# An antibody Fv against a Reyranella AsmA-like protein

The starting design was an antibody Fv set against a loop and the neighbouring strands of an AsmA-like C-terminal domain-containing protein from Reyranella. All structures and binding effects here were predicted, not measured, and could be mistaken.

Target sequence, possibly a single domain: MRGTGRLAGSDGQAFGPADYDVDGYLMNTGRVVASGELRMPAEALTLAFGRNDLRLFTEDLGVLTVRFSGKRQNPNEEAAHIDVTEGLPPAKKWRH

Starting heavy and light chains: VH: EVQLQQSGPVLVKPGASVKISCKASGYGTWFYLHHWVRQSNGKSLEWIGRIENKLRQYSYKHNFKDKASLTVDKSSSTAYMELHSLTSEDSAVYYCARFMDGYWGQGTTLTVSS VL: QAVVTQESALTTSPGETVTLTCRSSTGAVGLFLWINWVQEKPDHLFTGLIAGTDFRVPGVPARFSGSLIGDKAALTITGAQTEDEAIYFCALSAHDDTVFGGGTKLTVL

Co-folded model of the target and the binder:
Amino acid sequence: MRGTGRLAGSDGQAFGPADYDVDGYLMNTGRVVASGELRMPAEALTLAFGRNDLRLFTEDLGVLTVRFSGKRQNPNEEAAHIDVTEGLPPAKKWRH
Amino acid sequence: EVQLQQSGPVLVKPGASVKISCKASGYGTWFYLHHWVRQSNGKSLEWIGRIENKLRQYSYKHNFKDKASLTVDKSSSTAYMELHSLTSEDSAVYYCARFMDGYWGQGTTLTVSS
Amino acid sequence: QAVVTQESALTTSPGETVTLTCRSSTGAVGLFLWINWVQEKPDHLFTGLIAGTDFRVPGVPARFSGSLIGDKAALTITGAQTEDEAIYFCALSAHDDTVFGGGTKLTVL
């Protein structure tokens, strides 16, 4: 699943446009999650990194709850790993 | 698709308090952040404040911090604004809005008349 | 205190493309503001058009689009219609403040 969105905090703080590339997984509980990469300007990633209240506003997938995973070693990187924890459509809709 | 339904118009005397409700329904996108805005007759929009539903975080414009109190009720998907110590200058149409996804309530007319 | 400036009035014709702008006194309208465009029609009917600079609110006609142009936020109506005659507000939001523009009265003749 690839596309574009805008990243923001639940407090309304904007972090700007982002490109996402995530793979969806159906959990044994029936819950759908995803993981992959978010690409955006390095300074925006630095400001957003470590927040626990991030939302990704997408045209194709709706509003997703996301979190960064791992550590940010290089502040000049324009990509970071994300987990999508809420807001994904049912798994059947991903293939059509 | 989200609808924001506000409580009806209110007429009160100076010094009163009122509570305006904003109920979310008609689900398309889950989101919690509610903003409150007013428009006095012939004037531009004024931002009053916001409340984040999940974390119960709130912020007020400086000139409204003693005028307004924002709360939410998660079980009913309803946000509330209480306005205190009303004067005729508080007569306006009051709106709830979700700026993150662009939905607005229909407005609540408040008239403060001596 | 930031001041948000919009054109006070614009006139267009059916089928024309018109662009409304929104400028901040504190500098360029950047990527770290949540930018909304809202339409006001009689009687005090507010309809959100664009959220987050360019996200069209579901149900809003495709002729409405949002963007950044230079240091300003912009609302473009591609192929204006007579029912687009309204007042258009922009709102610039940060964490602890939101400031509205004065509104643009759009006339469609």

Numbering runs sequentially along each chain, and binder residues are marked heavy or light. The heavy chain met the target's S10–A14 loop, with heavy L33 and E52 against S10 and heavy R50 against D11. Heavy M100 and light W34 both rested on target A8 and F57, while light D54 formed a salt bridge with target R6. Each design was built on the incumbent, the best so far.

## Heavy F31->S / heavy M100->A / light L31->D

Heavy F31 had grazed target R55, heavy M100 had covered target A8 and F57, and light L31 had leaned on target P17. Relative to the start, these mutations were predicted to weaken the association greatly, and they were dropped.

No reliable pose emerged. All three removed hydrophobic surface, a plausible cost, but none could be blamed individually.

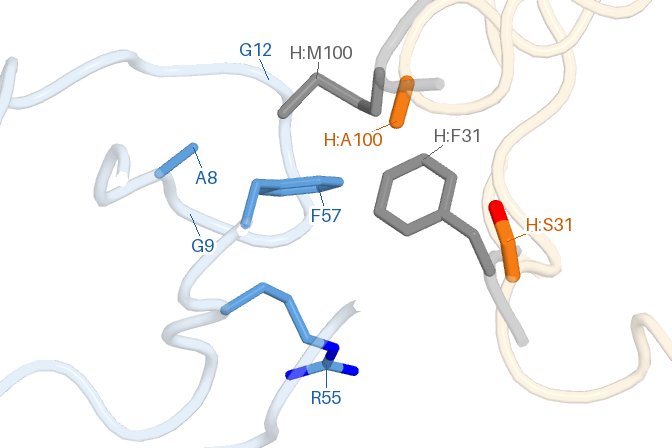
Heavy M100->A / F31->S laid onto the earlier pose near target A8, R55 and F57, with old side chains gray, new ones orange and target residues blue. Throughout, dashed lines are the polar contacts of just the one model drawn; the description keeps to bonds found in a majority of the models.

## Heavy E52->N / light L31->D / light F32->L

Heavy E52 had touched target S10, and light L31 target P17. Light F32 had lain against target F15 and L47, its backbone hydrogen-bonded to target Q13. In predicted binding, this design was a step backward, and the start remained the incumbent.

Its placement was uncertain, leaving no contacts to explain the loss.

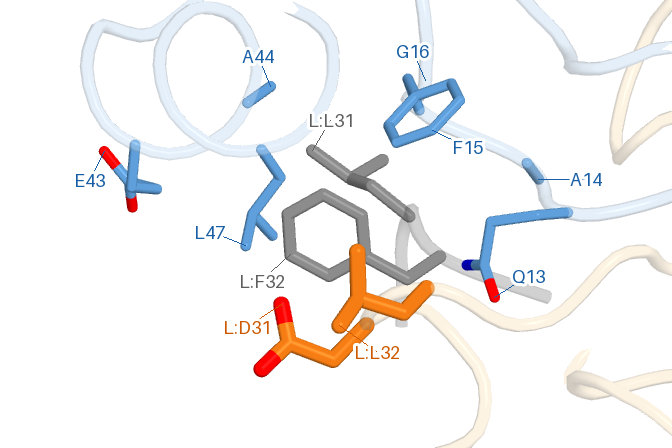
Light F32->L / L31->D laid onto the earlier pose near target Q13, F15 and L47.

## Heavy L33->M

Heavy L33, in CDR-H1, had rested against target S10. The methionine variant was expected to bind about as well as the incumbent and was not kept.

The methionine touched target D11 instead, and light F32 reached target E43. Swapping one greasy side chain for another beside a polar loop apparently offered little.

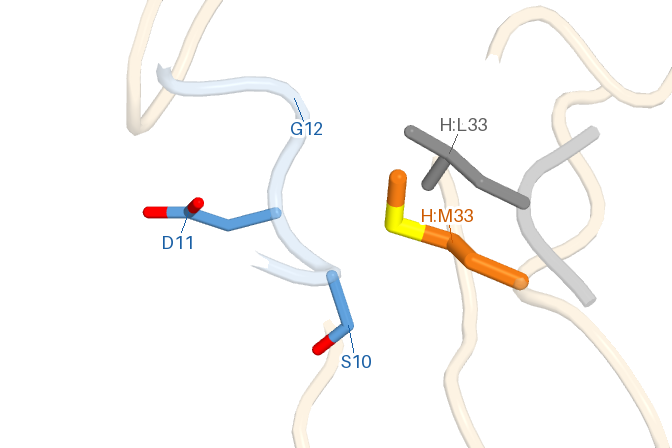
Heavy L33->M beside target S10, D11 and G12.

## Heavy F31->D / heavy L33->D / light F32->L

Heavy F31 had brushed target R55, heavy L33 had met target S10, and light F32 had contacted target Q13, F15 and L47. These mutations improved predicted binding, and the design became the incumbent.

Light L32 kept the Q13 backbone bond and the L47 contact. Heavy D33 lightly touched target S10 and R55, and heavy R50 gained a hydrogen bond to S10 as heavy E52 drew away. Polar residues may have suited this loop better, although heavy D31 lay near the like-charged target E86. No single mutation could be credited.

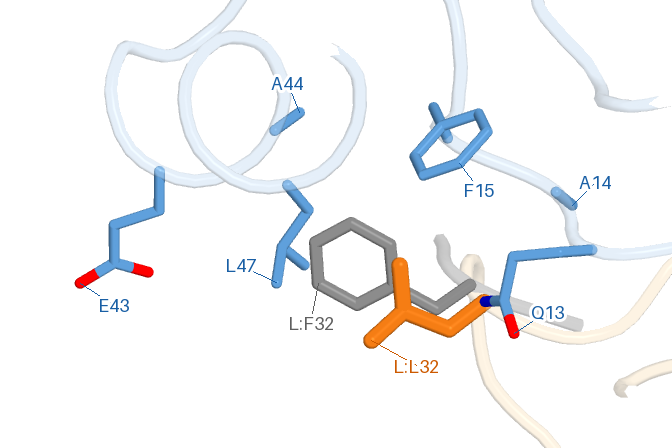
Light F32->L among target Q13, F15 and L47.

## Heavy R50->S

Heavy R50, in CDR-H2, had hydrogen-bonded to both the backbone and side chain of target S10. Serine weakened the modelled association relative to the incumbent and was discarded.

It made no lasting contact, probably being too short, and the pose shifted. Heavy E52 took up target S10 and D11 but lost a salt bridge to target R55, while heavy L55 left target N52.

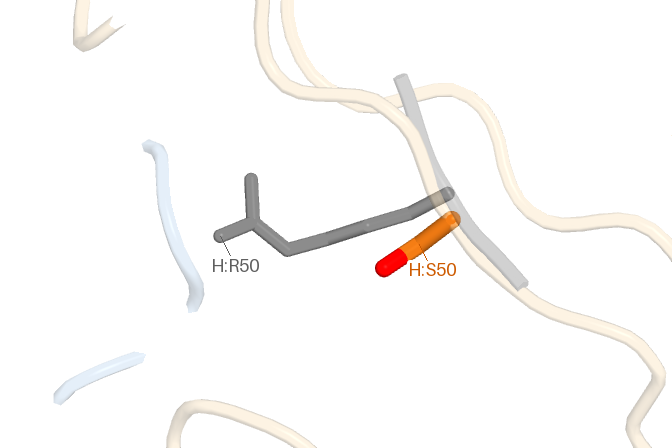
Heavy R50->S with the old binder laid onto the new pose and no target residue close enough to draw.

## Heavy D101->Y

Heavy D101, in CDR-H3, had lain against target F57 and V63. In computed binding, tyrosine was a step down from the incumbent, so aspartate stayed.

The ring found no stable contact. Heavy F99 reached target V63 and light F55 reached target T58, but heavy M100 left target G12 and light L32 lost its bond to target Q13. The extra bulk may have disturbed the hold on the loop.

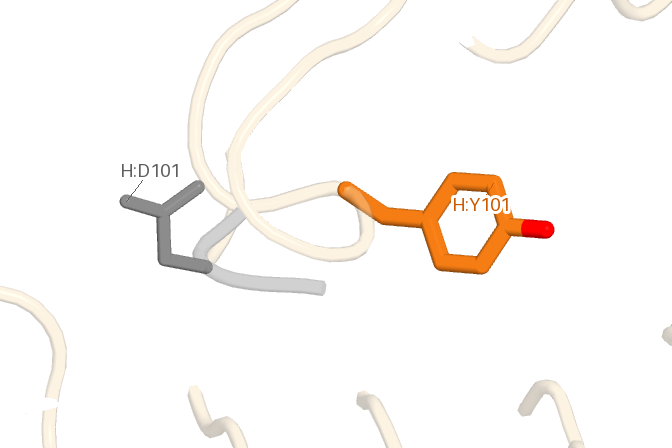
Heavy D101->Y with the old binder laid onto the new pose and no target residue within drawing range.

## Heavy W30->Y

Heavy W30, in CDR-H1, had made no consistent target contact. The tyrosine variant was predicted to bind less well and was set aside.

Tyrosine touched target G87 and heavy E52 returned to target S10, but heavy R50 lost a hydrogen bond there and heavy M100 left target G12. A peripheral contact seemingly did not repay these central losses.

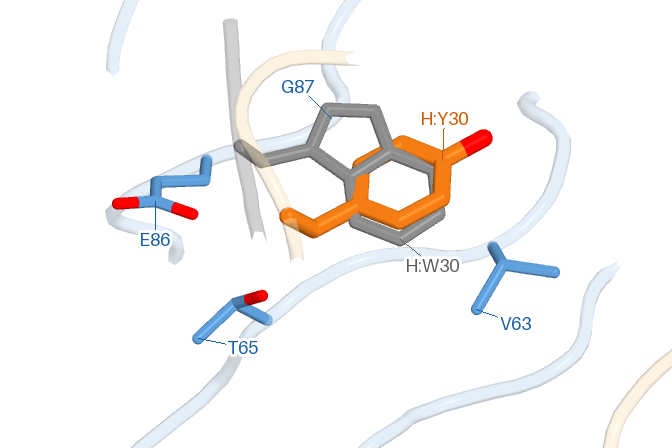
Heavy W30->Y near target V63, T65, E86 and G87.

## Light S93->D / A94->F / D96->E

In CDR-L3, light S93 had touched target G12, light A94 had skimmed target D11–Q13, and light D96 had shared a backbone hydrogen bond with D11. The mutations sharply reduced predicted binding, and the incumbent stood.

No pose was dependable. Larger side chains may have crowded the target loop, and an added acid could have repelled D11.

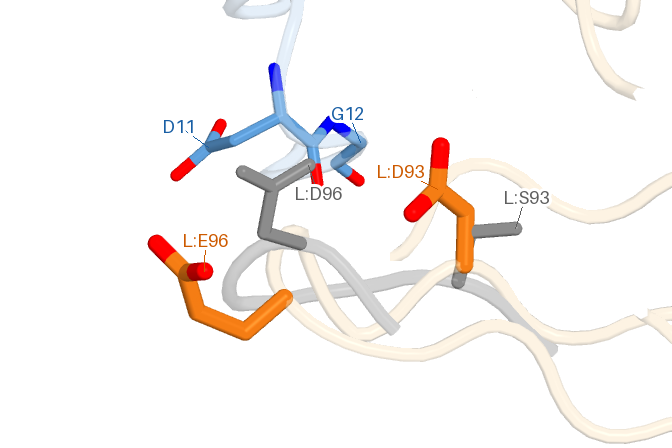
Light D96->E / S93->D laid onto the earlier pose beside target D11 and G12.

## Heavy M100->N / light L31->I / light W34->D

Heavy M100 had contacted target G12 and F57, light L31 target P17, and light W34 target R6, A8, A14 and F57. The computed association was much weaker than the incumbent's, and nothing was retained.

The complex had no well-defined arrangement. Replacing two hydrophobic neighbours of F57 with small polar residues was a likely cause, though neither was tested alone.

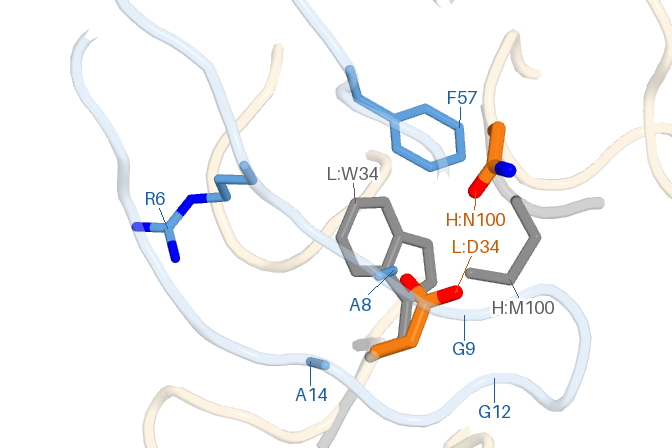
Light W34->D / heavy M100->N laid onto the earlier pose near target R6, A8 and F57.

## Light L32->M / G52->R / T53->H

Light L32 had contacted target Q13 and L47. In CDR-L2, light G52 had hydrogen-bonded through its backbone to target R6, which light T53 grazed. In predicted binding, this was a large step backward, and it was abandoned.

The Fv could not be placed reliably. An arginine beside target R6 could have brought both crowding and charge repulsion.

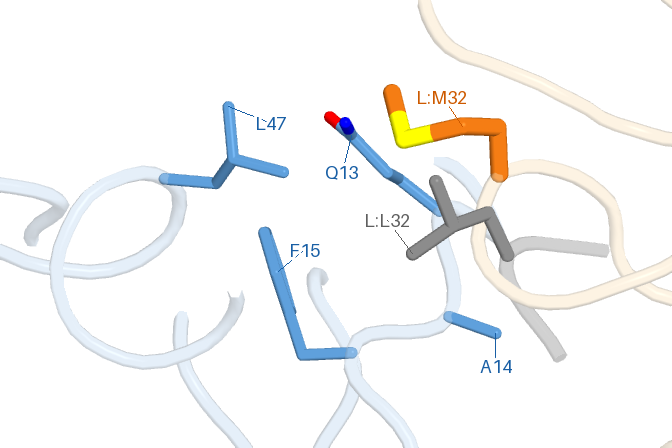
Light L32->M near target Q13, F15 and L47.

## Heavy D31->Y / light S93->N

Heavy D31 had sat near the acidic target E86, and light S93 against target G12. This variant was expected to bind far worse than the incumbent and was not adopted.

With no trustworthy pose, the cause stayed unclear. Removing an apparent charge repulsion did not ensure a gain.

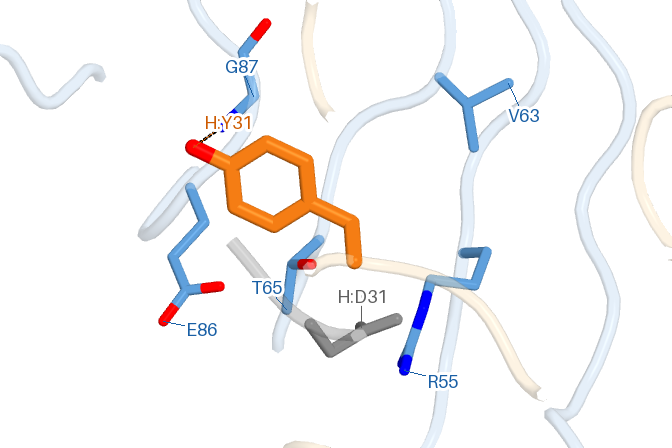
Heavy D31->Y near target R55, E86 and G87.

## Heavy W30->N / heavy M100->Y / light S93->H

Heavy W30 had lacked a lasting contact, heavy M100 had touched target G12 and F57, and light S93 had also met G12. The mutations cut predicted binding heavily, leaving the incumbent in place.

Again the pose was unresolved. Two new rings near G12 may have been too bulky, and heavy W30 had already proved sensitive to replacement.

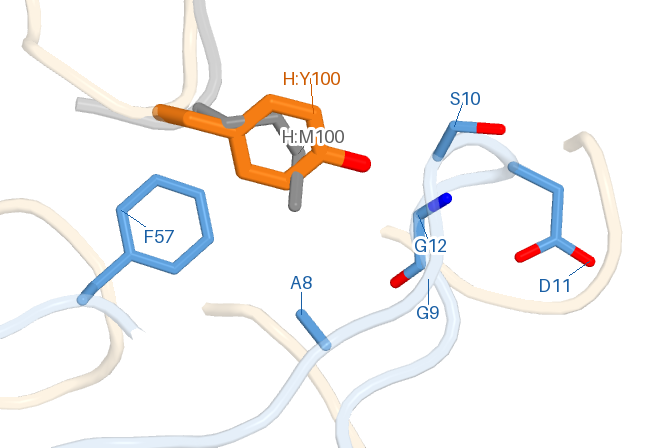
Heavy M100->Y near target A8, S10, G12 and F57.

## Heavy Y32->F / light L31->D

Heavy Y32 had held no persistent contact, while light L31 had rested on target P17. Relative to the incumbent, the pair strengthened the predicted association and was carried forward.

Heavy F32 settled against target S10, R55 and F57. Light D31 kept P17 and formed a salt bridge with target R6. Light T53 closed on R6, and light F55 on target F57 and V63, although heavy R50 lost its bonds to S10. Charge pairing and new packing probably both helped. Light L31->D had appeared in two weaker designs, so its companions evidently mattered.

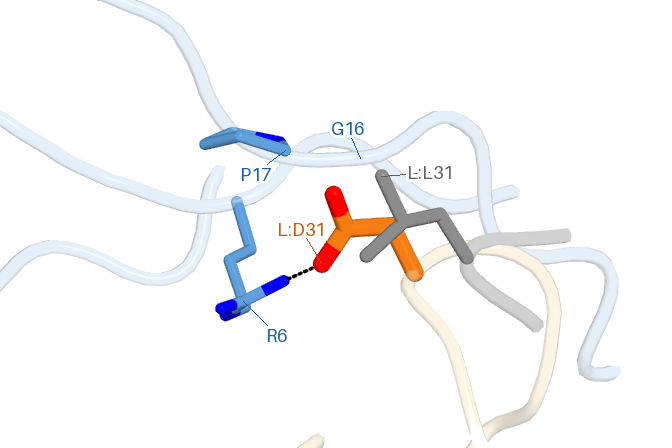
Light L31->D beside target R6, G16 and P17.

## Light F55->Y

Light F55, in CDR-L2, had covered target F57, G62 and V63. In modelled binding, tyrosine was an improvement, and this design became the incumbent.

The ring touched the same residues, so the contacts did not explain the gain. The hydroxyl may have suited the edge of this hydrophobic patch.

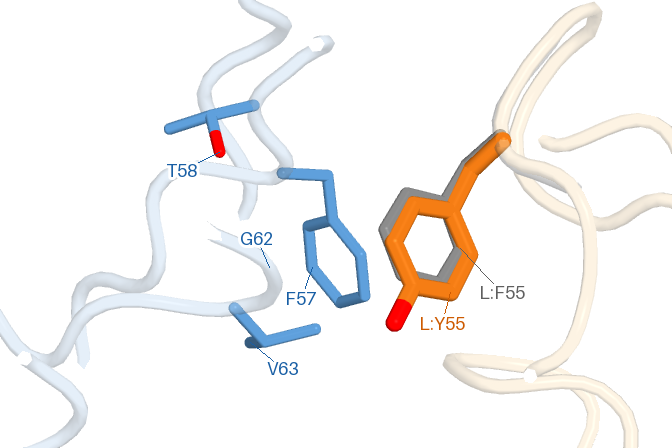
Light F55->Y against target F57, T58, G62 and V63.

## Heavy H34->I / heavy R56->G / light H95->K

Neither heavy H34 nor heavy R56 had steadily touched the target, and light H95 had only brushed target D11 and Q13. The variant was predicted to bind much worse and was dropped.

None of the new residues held a contact, and light G52 lost its bond to target R6. That hardly accounted for so large a fall; altered support for the binder's loops was one possibility.

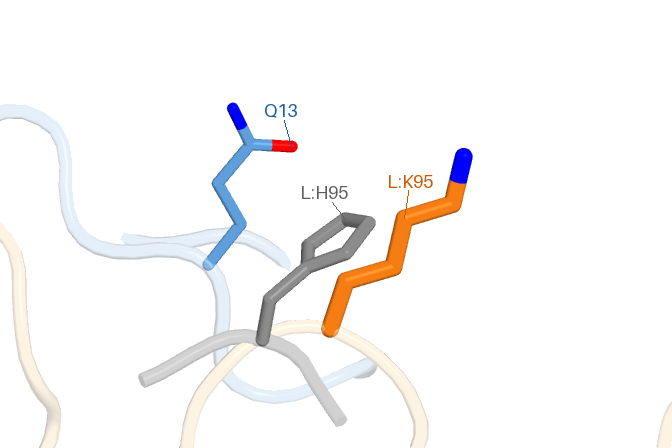
Light H95->K near target Q13.

## Heavy E52->N / light H95->G / light D96->G

Heavy E52 had grazed target S10, light H95 had skimmed target D11 and Q13, and light D96 by now had no regular contact. These mutations raised predicted binding, giving a new incumbent.

Heavy N52 hydrogen-bonded to the backbone and side chain of S10. Light G96 restored the backbone bond to D11, with light G95 just touching the loop. Heavy K54 reached target N52 and D53, and heavy L55 reached D11, while heavy F32 left target F57 and light G52 lost its R6 bond. Shedding acids and bulk near D11 plausibly allowed a closer fit, though the credit could not be divided.

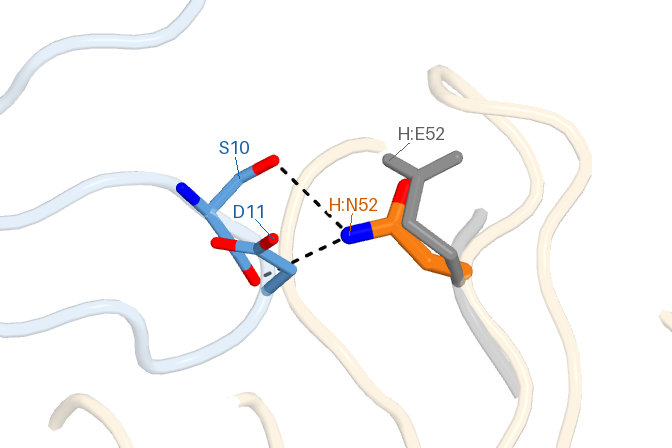
Heavy E52->N beside target S10 and D11.

## Heavy G28->T / heavy K54->D / light S93->N

Heavy G28 and light S93 had no stable contacts, whereas heavy K54 had touched target N52 and D53, hydrogen-bonding to the N52 backbone. The mutations left the predicted association essentially unchanged and were not kept.

Heavy T28 and D54 stayed clear of the target, and light N93 grazed target G12. The lysine's contacts therefore seemed dispensable. Tolerance of light N93 also cast suspicion on heavy D31->Y in their earlier pairing, though the background had changed.

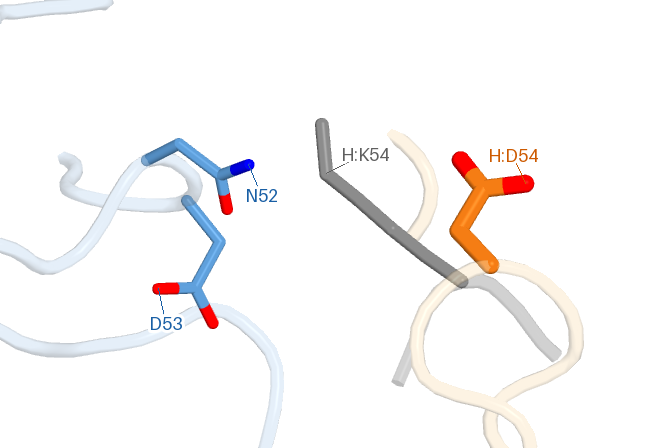
Heavy K54->D near target N52 and D53.

## The best design

The best design carried heavy F31->D / Y32->F / L33->D / E52->N and light L31->D / F32->L / F55->Y / H95->G / D96->G. It was predicted to bind far better than the start, with a confidently modelled interface.

Final sequences: VH: EVQLQQSGPVLVKPGASVKISCKASGYGTWDFDHHWVRQSNGKSLEWIGRINNKLRQYSYKHNFKDKASLTVDKSSSTAYMELHSLTSEDSAVYYCARFMDGYWGQGTTLTVSS VL: QAVVTQESALTTSPGETVTLTCRSSTGAVGDLLWINWVQEKPDHLFTGLIAGTDYRVPGVPARFSGSLIGDKAALTITGAQTEDEAIYFCALSAGGDTVFGGGTKLTVL

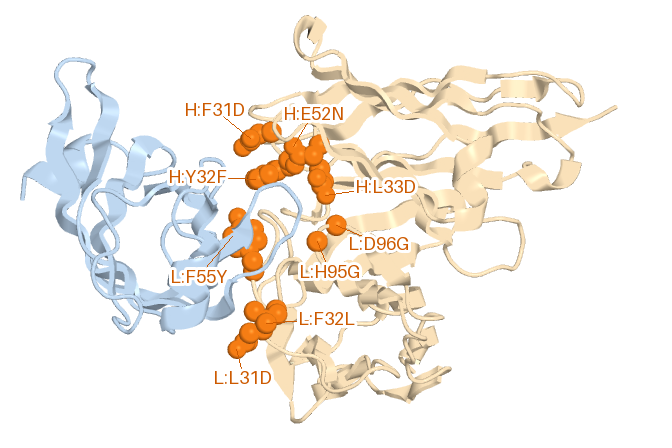
The final complex, with the target pale blue, the binder pale orange and side chains that differ from the start as orange spheres.

## What the target wanted

At the target's S10–D11 loop, the predictions favored compact polar residues and close backbone approach. Heavy D31, D33 and N52 hydrogen-bonded to S10, and light G96 to D11. The target's arginines suited acidic partners: light D31 and D54 for R6, and heavy D31, in the final model, for R55.

Around target F57, the predictions favored hydrophobic cover from heavy M100, light W34 and light Y55, the only mutation shown to help on its own. Heavy F32 added a ring against target S10 and R55.

They disfavored the tested replacements of heavy M100 and light W34, a bulkier CDR-L3 beside target D11–G12, and positive charge near target R6, although all these lessons came from combined mutations. Heavy W30, R50 and D101 were also best left alone, since changing each singly lowered predicted binding.